The starting design is a nanobody that lays its CDR3 loop and part of its framework against the target, a jacalin-type lectin domain-containing protein from Canna indica. The structures and outcomes described here are a model's predictions, plausible but untested by experiment.

Target: MASEGVMPQGPWGGNRGDVWDMGTANHISNIRIYHIDVVNGISITYDNGQTFNQGQTSDLQFKELKLSDGEYVNKISGRFQYKFNENVILTQLSLATNKGQNIATPDQAGNTFSLTSEAGHKVVGFFGVTNKPSIALAAIGVNVMAT

Starting design: QVQLVESGGGLVQAGGSLRLSCAASGNVESKPVVGWYRQTPGSQRELVATIPGFDPSDAGNTNYVDSVKGRFTISGDNAKNTVYLQMSSLKPEDTAVYYCNLKEIDFPSPKAKMYWGQGTQVTVSS

In silico complex, binder last:
Amino acid sequence: MASEGVMPQGPWGGNRGDVWDMGTANHISNIRIYHIDVVNGISITYDNGQTFNQGQTSDLQFKELKLSDGEYVNKISGRFQYKFNENVILTQLSLATNKGQNIATPDQAGNTFSLTSEAGHKVVGFFGVTNKPSIALAAIGVNVMAT
Amino acid sequence: QVQLVESGGGLVQAGGSLRLSCAASGNVESKPVVGWYRQTPGSQRELVATIPGFDPSDAGNTNYVDSVKGRFTISGDNAKNTVYLQMSSLKPEDTAVYYCNLKEIDFPSPKAKMYWGQGTQVTVSS
């Protein structure tokens, strides 16, 4: 996987907090979305076992997407809304794969966003904004590239 | 357009230290995340560390890959629009071309722009 040809898309959500970028990899093997009433955190594991965490990724419920060989995320959608004294926070994150898996959490209201990657493109990484002082994901974006 | 210039690479013995610099120029109009990546011949660029912006006070959400934690420190200098990678306890496996990356996020137009430097070679001999 070459870093040339990677196209950032998004982010969607709010701009308050710390911007982050998890880079890219040939294959994302695992994704966890941590939540209570908002999207509190995200954990991404690459094939080499390297894990990146943003937001709150401990002592919290999560939904998990385990990706098999040749499986990649090709759709991201979600919602965001004012929370925590008027900060914009993700209130749902939804991911779907080329092999028909999907996860979405939490089930809360908000302004919607949606991206289906172009045919022959896949999500190879995530970037976003982590809200502070109350830890949650303010925004999420994706690095995409041609398959 | 943003341009990134890396410097500070070179040859160093195992256990030694180097400091890489990434100077950004041009119009950085939105909040950036700046990262160091490294690449060996025949491999993909891999993330090493990230920092939100150039301000030293932004160090609160720095991130590192496991292989460099405790040895590398990323930091910024807002006055110079420069990010540093302080590398200590260097190992032969740290040998690579190190690239600076800047991702600029444009709110309210939610579109990110991404820029790369030309790279600087780090060689760690045993």

Numbering is sequential along each chain, not by an antibody scheme. CDR3 covers target Pro8, Pro11 and Phe127, CDR1 and CDR2 meet at target Val19, and the framework rests on target Gly23, Gln50 and Phe52. Every swap is made in the binder, on the best design so far, called the incumbent.

## Mutant 1

Problem: Pro52 touches target Val19, Ile105 covers target Pro11, Val19 and Phe127, and Pro110 grazes the surface. What comes of alanine in place of Pro52, arginine in place of Ile105 and glycine in place of Pro110?

Solution: A large predicted loss. No reliable pose emerges, so new contacts are unknown, but arginine's charge probably suits this nonpolar patch poorly.

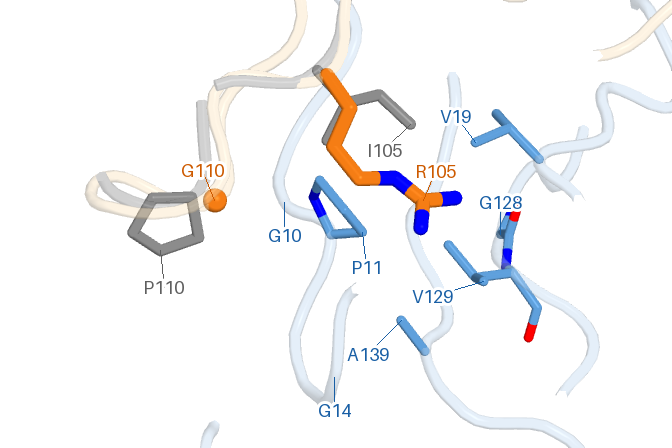
Arginine in place of Ile105 and glycine in place of Pro110, overlaid on the incumbent's pose, with old side chains gray, new ones orange and target residues, including Pro11 and Val19, blue. Throughout, dashed lines are the polar contacts of just the one model drawn; the text follows the consensus of the predictions, so the two can differ.

## Mutant 2

Problem: Ala112 sits against target Pro8 and Phe127 and shares a backbone hydrogen bond with target Gly10, while Lys113 has no lasting partner. How do tyrosine in place of Ala112 and phenylalanine in place of Lys113 fare?

Solution: The predicted loss is large, and the binder's placement becomes uncertain. A ring at 112 may force the paired backbones apart.

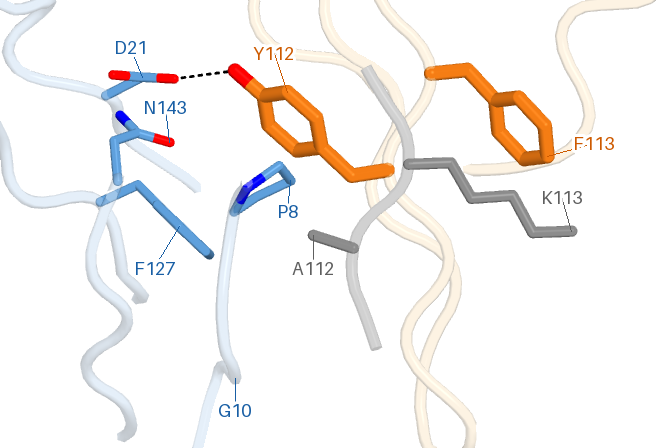
Tyrosine in place of Ala112 and phenylalanine in place of Lys113, near target Pro8, Gly10 and Phe127.

## Mutant 3

Problem: Lys31 touches target Val19 and hydrogen-bonds to the backbone of target Gly17; Ala112 pairs with target Gly10. What about phenylalanine in place of Lys31 and valine in place of Ala112?

Solution: They bring a large predicted loss, with no dependable pose. Phenylalanine lacks lysine's hydrogen-bonding group, and branched valine may crowd the backbone pairing.

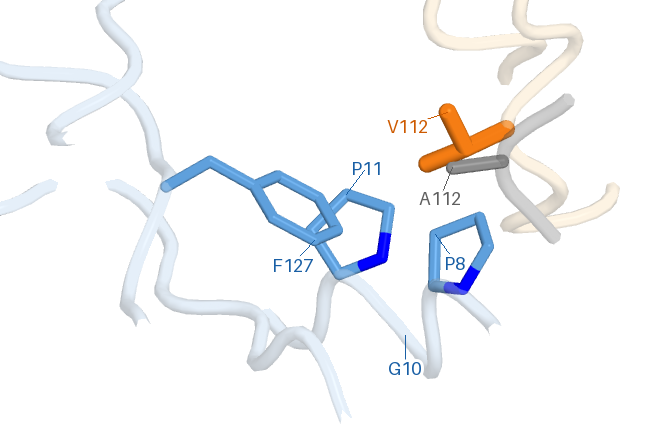
Valine in place of Ala112, near target Pro8, Gly10 and Phe127.

## Mutant 4

Problem: The same two residues bond to target Gly17 and Gly10. What follows from proline in place of both Lys31 and Ala112?

Solution: A large predicted loss follows, leaving the contacts unresolved. Proline has no backbone NH and restricts loop shape, so either swap could disrupt a hydrogen bond.

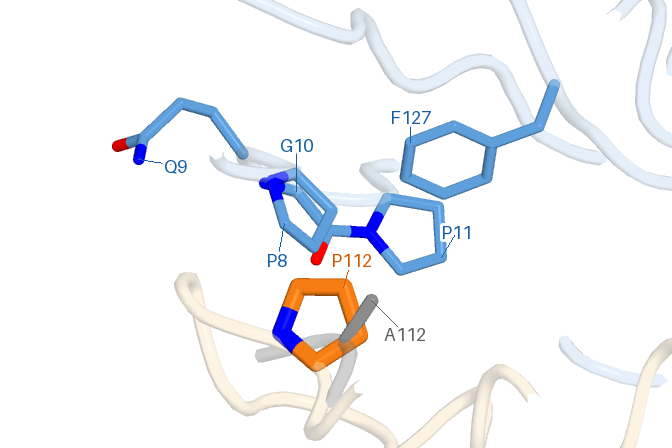
Proline in place of Ala112, near target Pro8, Gln9 and Gly10.

## Mutant 5

Problem: Val33 lies along target Val19, Trp20 and Asp21, Pro52 meets target Val19, and Phe107 covers target Pro11, Gly14 and Asn15. What happens with tyrosine in place of Val33, glycine in place of Pro52 and isoleucine in place of Phe107?

Solution: The mutant takes a large predicted loss and cannot be placed reliably. Crowding at 33, a looser CDR2 or the missing ring at 107 could each contribute.

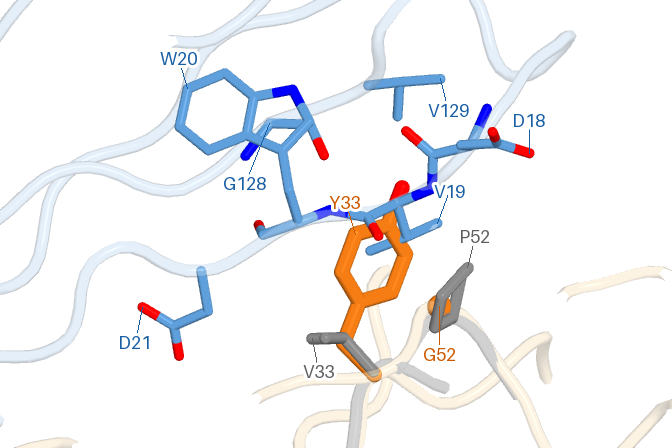
Tyrosine in place of Val33 and glycine in place of Pro52, overlaid on the incumbent's pose near target Val19, Trp20 and Asp21.

## Mutant 6

Problem: Lys31 contacts target Gly17 and Val19, and Met114 rests on target Val6 and Pro8. What does tryptophan in place of both Lys31 and Met114 do?

Solution: It gives a large predicted loss and no clear pose. The bulky ring may not fit at one or both sites.

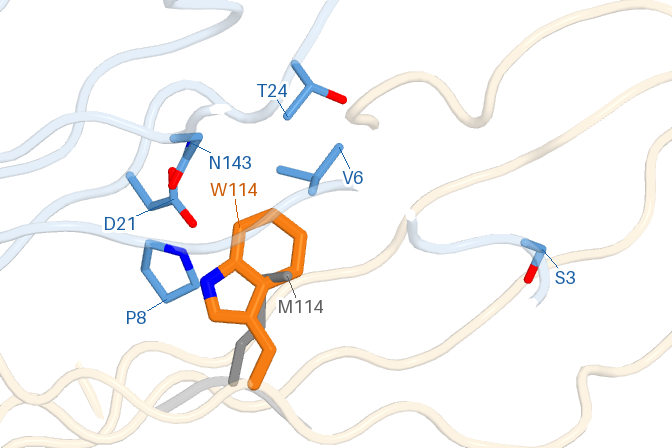
Tryptophan in place of Met114, near target Val6, Pro8 and Asn143.

## Mutant 7

Problem: Lys103 forms a salt bridge with target Asp21, hydrogen-bonds to target Asn143 and touches target Phe127. Pro52 meets target Val19, and Pro110 skims target Gly10 and Pro11. How do phenylalanine in place of Pro52, arginine in place of Lys103 and leucine in place of Pro110 fare?

Solution: The result is a large predicted loss, without trustworthy contacts. Charge is preserved, so added bulk or altered loop shape seems the likelier cause.

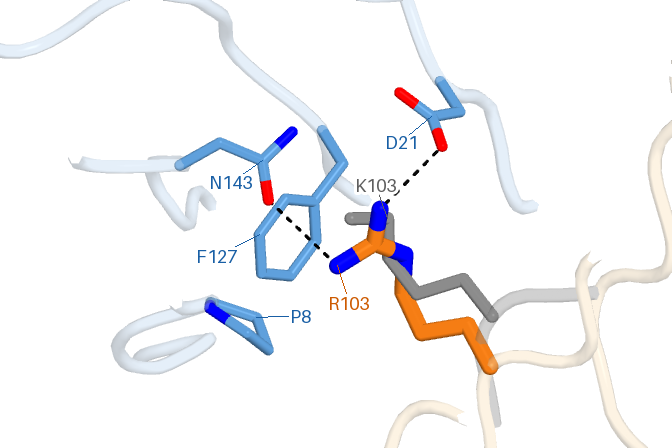
Arginine in place of Lys103, near target Asp21, Phe127 and Asn143.

## Mutant 8

Problem: Ile105 covers target Pro11, Val19 and Phe127, Pro110 grazes target Gly10 and Pro11, and Met114 meets target Val6 and Pro8. What about phenylalanine in place of Ile105 and tyrosine in place of both Pro110 and Met114?

Solution: A predicted gain makes this the incumbent. Phe105 keeps the old contacts and adds target Gly128 and Val129. Tyr110 lies against target Pro11, Trp12 and Phe80, while Tyr114 touches target Pro8 and hydrogen-bonds to target Asn143, which Lys103 releases. Lys31 trades its backbone partner for a salt bridge with target Asp18. The rings probably cover the surface more fully, though no single swap can take the credit.

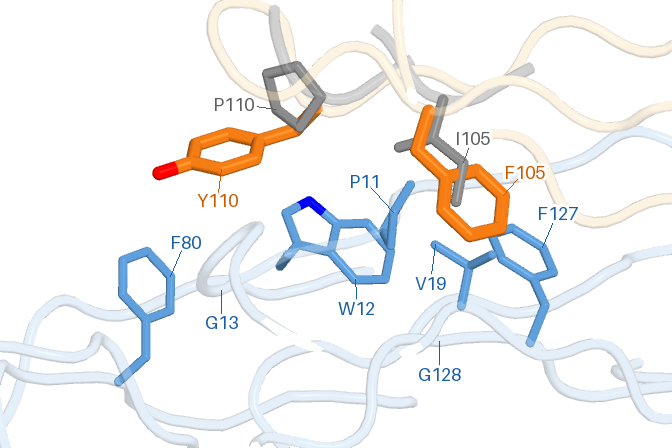
Phenylalanine in place of Ile105 and tyrosine in place of Pro110, near target Pro11, Trp12, Phe80 and Phe127.

## Mutant 9

Problem: Pro52 now touches target Asp18 and Val19, Phe107 spreads from the target's Gly14 loop to Val129 and Ala139, and Ala112 still pairs with target Gly10. What comes of leucine in place of Pro52, methionine in place of Phe107 and threonine in place of Ala112?

Solution: A large predicted loss, with the pose in doubt. Methionine may cover the glycine-rich loop less well than a flat ring, and threonine may crowd position 112.

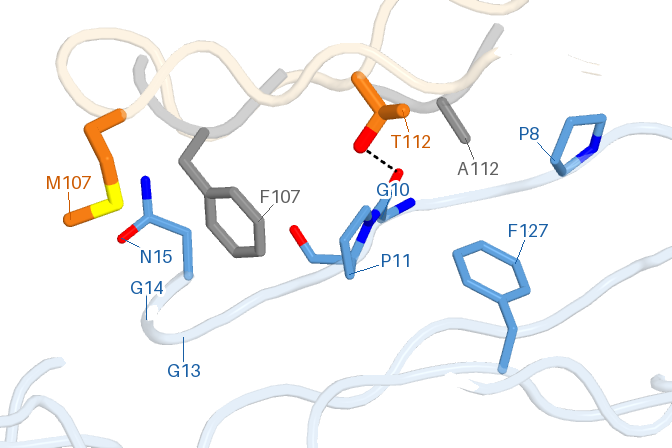
Methionine in place of Phe107 and threonine in place of Ala112, near target Gly10, Pro11 and Gly14.

## Mutant 10

Problem: Val33 and Phe105 both touch target Val19, and Tyr110 meets target Pro11, Trp12 and Phe80. What happens with asparagine in place of Val33, tyrosine in place of Phe105 and arginine in place of Tyr110?

Solution: The predicted loss is large, and no pose is convincing. All three swaps bring more polarity to largely nonpolar contacts, where shedding water is probably costly.

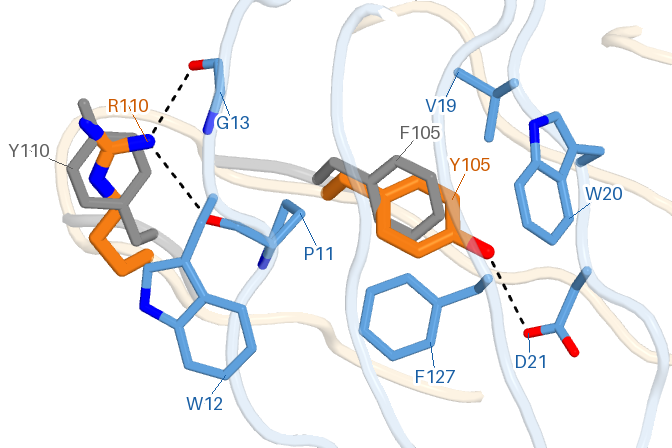
Tyrosine in place of Phe105 and arginine in place of Tyr110, near target Pro11, Trp12 and Val19.

## Mutant 11

Problem: Lys103 pairs with target Asp21, Tyr110 leans on target Trp12, and Tyr114 bonds to target Asn143. How do proline in place of Lys103, histidine in place of Tyr110 and lysine in place of Tyr114 fare?

Solution: They produce a large predicted loss and an unsettled interface. Proline may distort the base of CDR3, and removing both tyrosines probably costs packing.

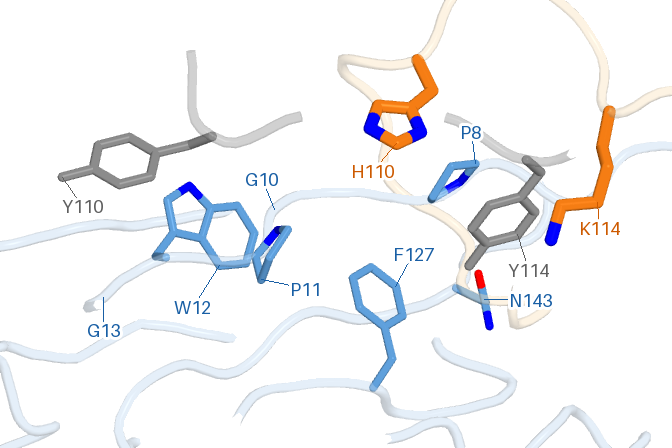
Histidine in place of Tyr110 and lysine in place of Tyr114, overlaid on the incumbent's pose near target Pro8, Trp12 and Asn143.

## Mutant 12

Problem: Pro32 brushes target Val19, and Asp58 sits near target Asp18. What follows from phenylalanine in place of Pro32 and threonine in place of Asp58?

Solution: This is a predicted gain, and both swaps enter the incumbent. Phe32 also only brushes target Val19, and Thr58 has no stable partner. Lys31 leaves target Asp18 for Asn15, Gly17 and Val19. Relief of repulsion between the aspartates is a plausible reason, but a shift in CDR1 could also matter.

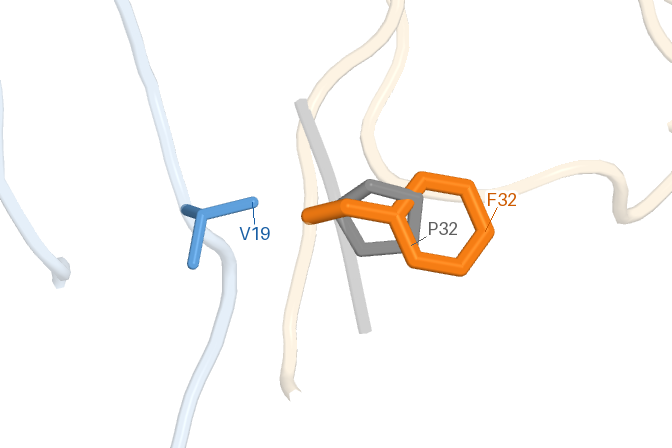
Phenylalanine in place of Pro32, near target Val19.

## Mutant 13

Problem: Phe32 grazes target Val19, while Tyr110 contacts target Pro11, Trp12 and Phe80. What about proline in place of Phe32 and valine in place of Tyr110?

Solution: A predicted loss, so the incumbent stays. Val110 touches target Gly10 and Trp12 but misses Pro11 and Phe80, and binder Lys31 loses target Asn15. Valine's shorter reach may be responsible, though the effect of position 32 cannot be separated.

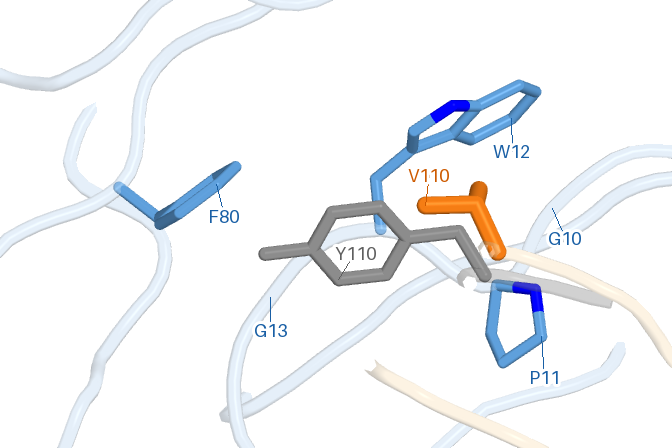
Valine in place of Tyr110, near target Gly10, Trp12 and Phe80.

## Mutant 14

Problem: Val33 meets target Val19 and Trp20, Pro52 touches target Asp18, and Tyr110 reaches target Trp12 and Phe80. What comes of alanine in place of Val33, phenylalanine in place of Pro52 and leucine in place of Tyr110?

Solution: The mutant shows a large predicted loss and no firm placement. Smaller side chains at 33 and 110 may leave gaps, while a ring may overfill position 52.

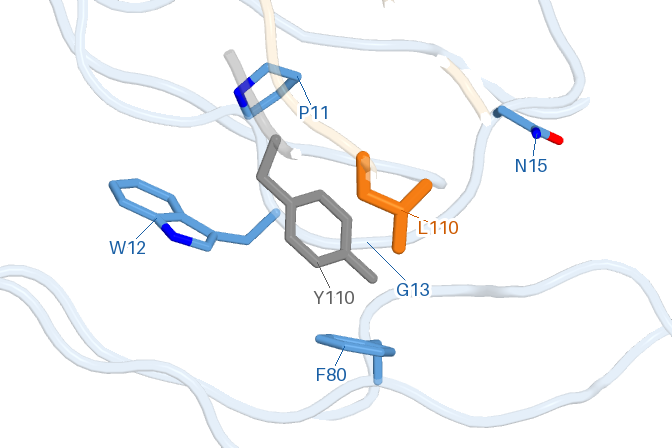
Leucine in place of Tyr110, near target Pro11, Trp12 and Phe80.

## Mutant 15

Problem: Glu29 has no lasting contact, Lys103 forms its salt bridge with target Asp21, and Lys111 skims target Gly10 and Pro11. What happens with proline in place of Glu29, leucine in place of Lys103 and serine in place of Lys111?

Solution: A predicted gain carries all three forward. Leu103 gives up the salt bridge but nestles against target Asp21 and Phe127, and Phe105 regains target Gly128 and Val129, which had slipped out of contact. Pro29 and Ser111 add no contacts. Closer packing may outweigh the lost charge pair, although changes in loop shape could contribute.

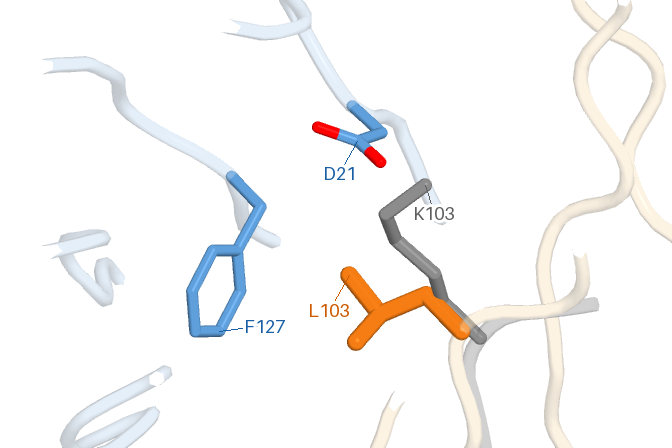
Leucine in place of Lys103, near target Asp21 and Phe127.

## What the target wants

Mutant 15, which includes the swaps of mutants 8 and 12, is the best design, with a confidently modelled interface and a large predicted gain over the start.

Final design: QVQLVESGGGLVQAGGSLRLSCAASGNVPSKFVVGWYRQTPGSQRELVATIPGFDPSTAGNTNYVDSVKGRFTISGDNAKNTVYLQMSSLKPEDTAVYYCNLLEFDFPSYSAKYYWGQGTQVTVSS

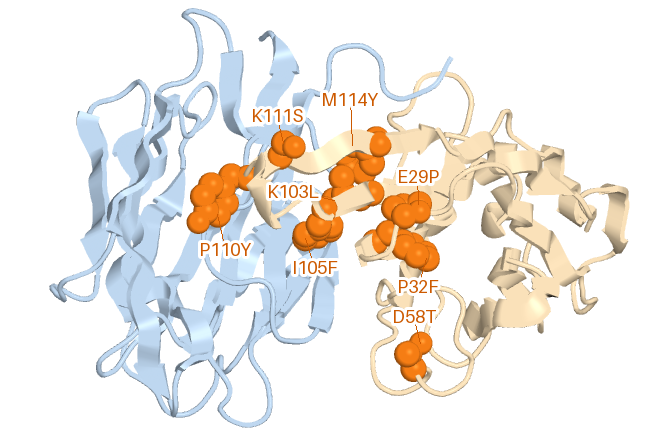
The final complex, with the target pale blue, the binder pale orange and side chains that differ from the start as orange spheres.

The predictions favor an aromatic CDR3: phenylalanine at 105 over target Pro11, Val19 and Phe127, phenylalanine at 107 on the target's glycine-rich loop, tyrosine at 110 against target Trp12, and tyrosine at 114, which ends up hydrogen-bonded to target Asp21 and Asn143. Leucine serves at 103, so a salt bridge there appears dispensable. Small alanine suits 112, where the backbone pairs with target Gly10.

Elsewhere, they favor keeping binder Lys31, Val33 and Pro52 around target Val19, with a neutral residue at 58. Framework residues such as Leu47 and Val65 rest on target Phe52 but are never varied.

The predictions argue against bulk or proline at 112, large rings at 31, 33 or 52, and charge at 105 or 110. Every mutant combines swaps, so each of these preferences remains an inference.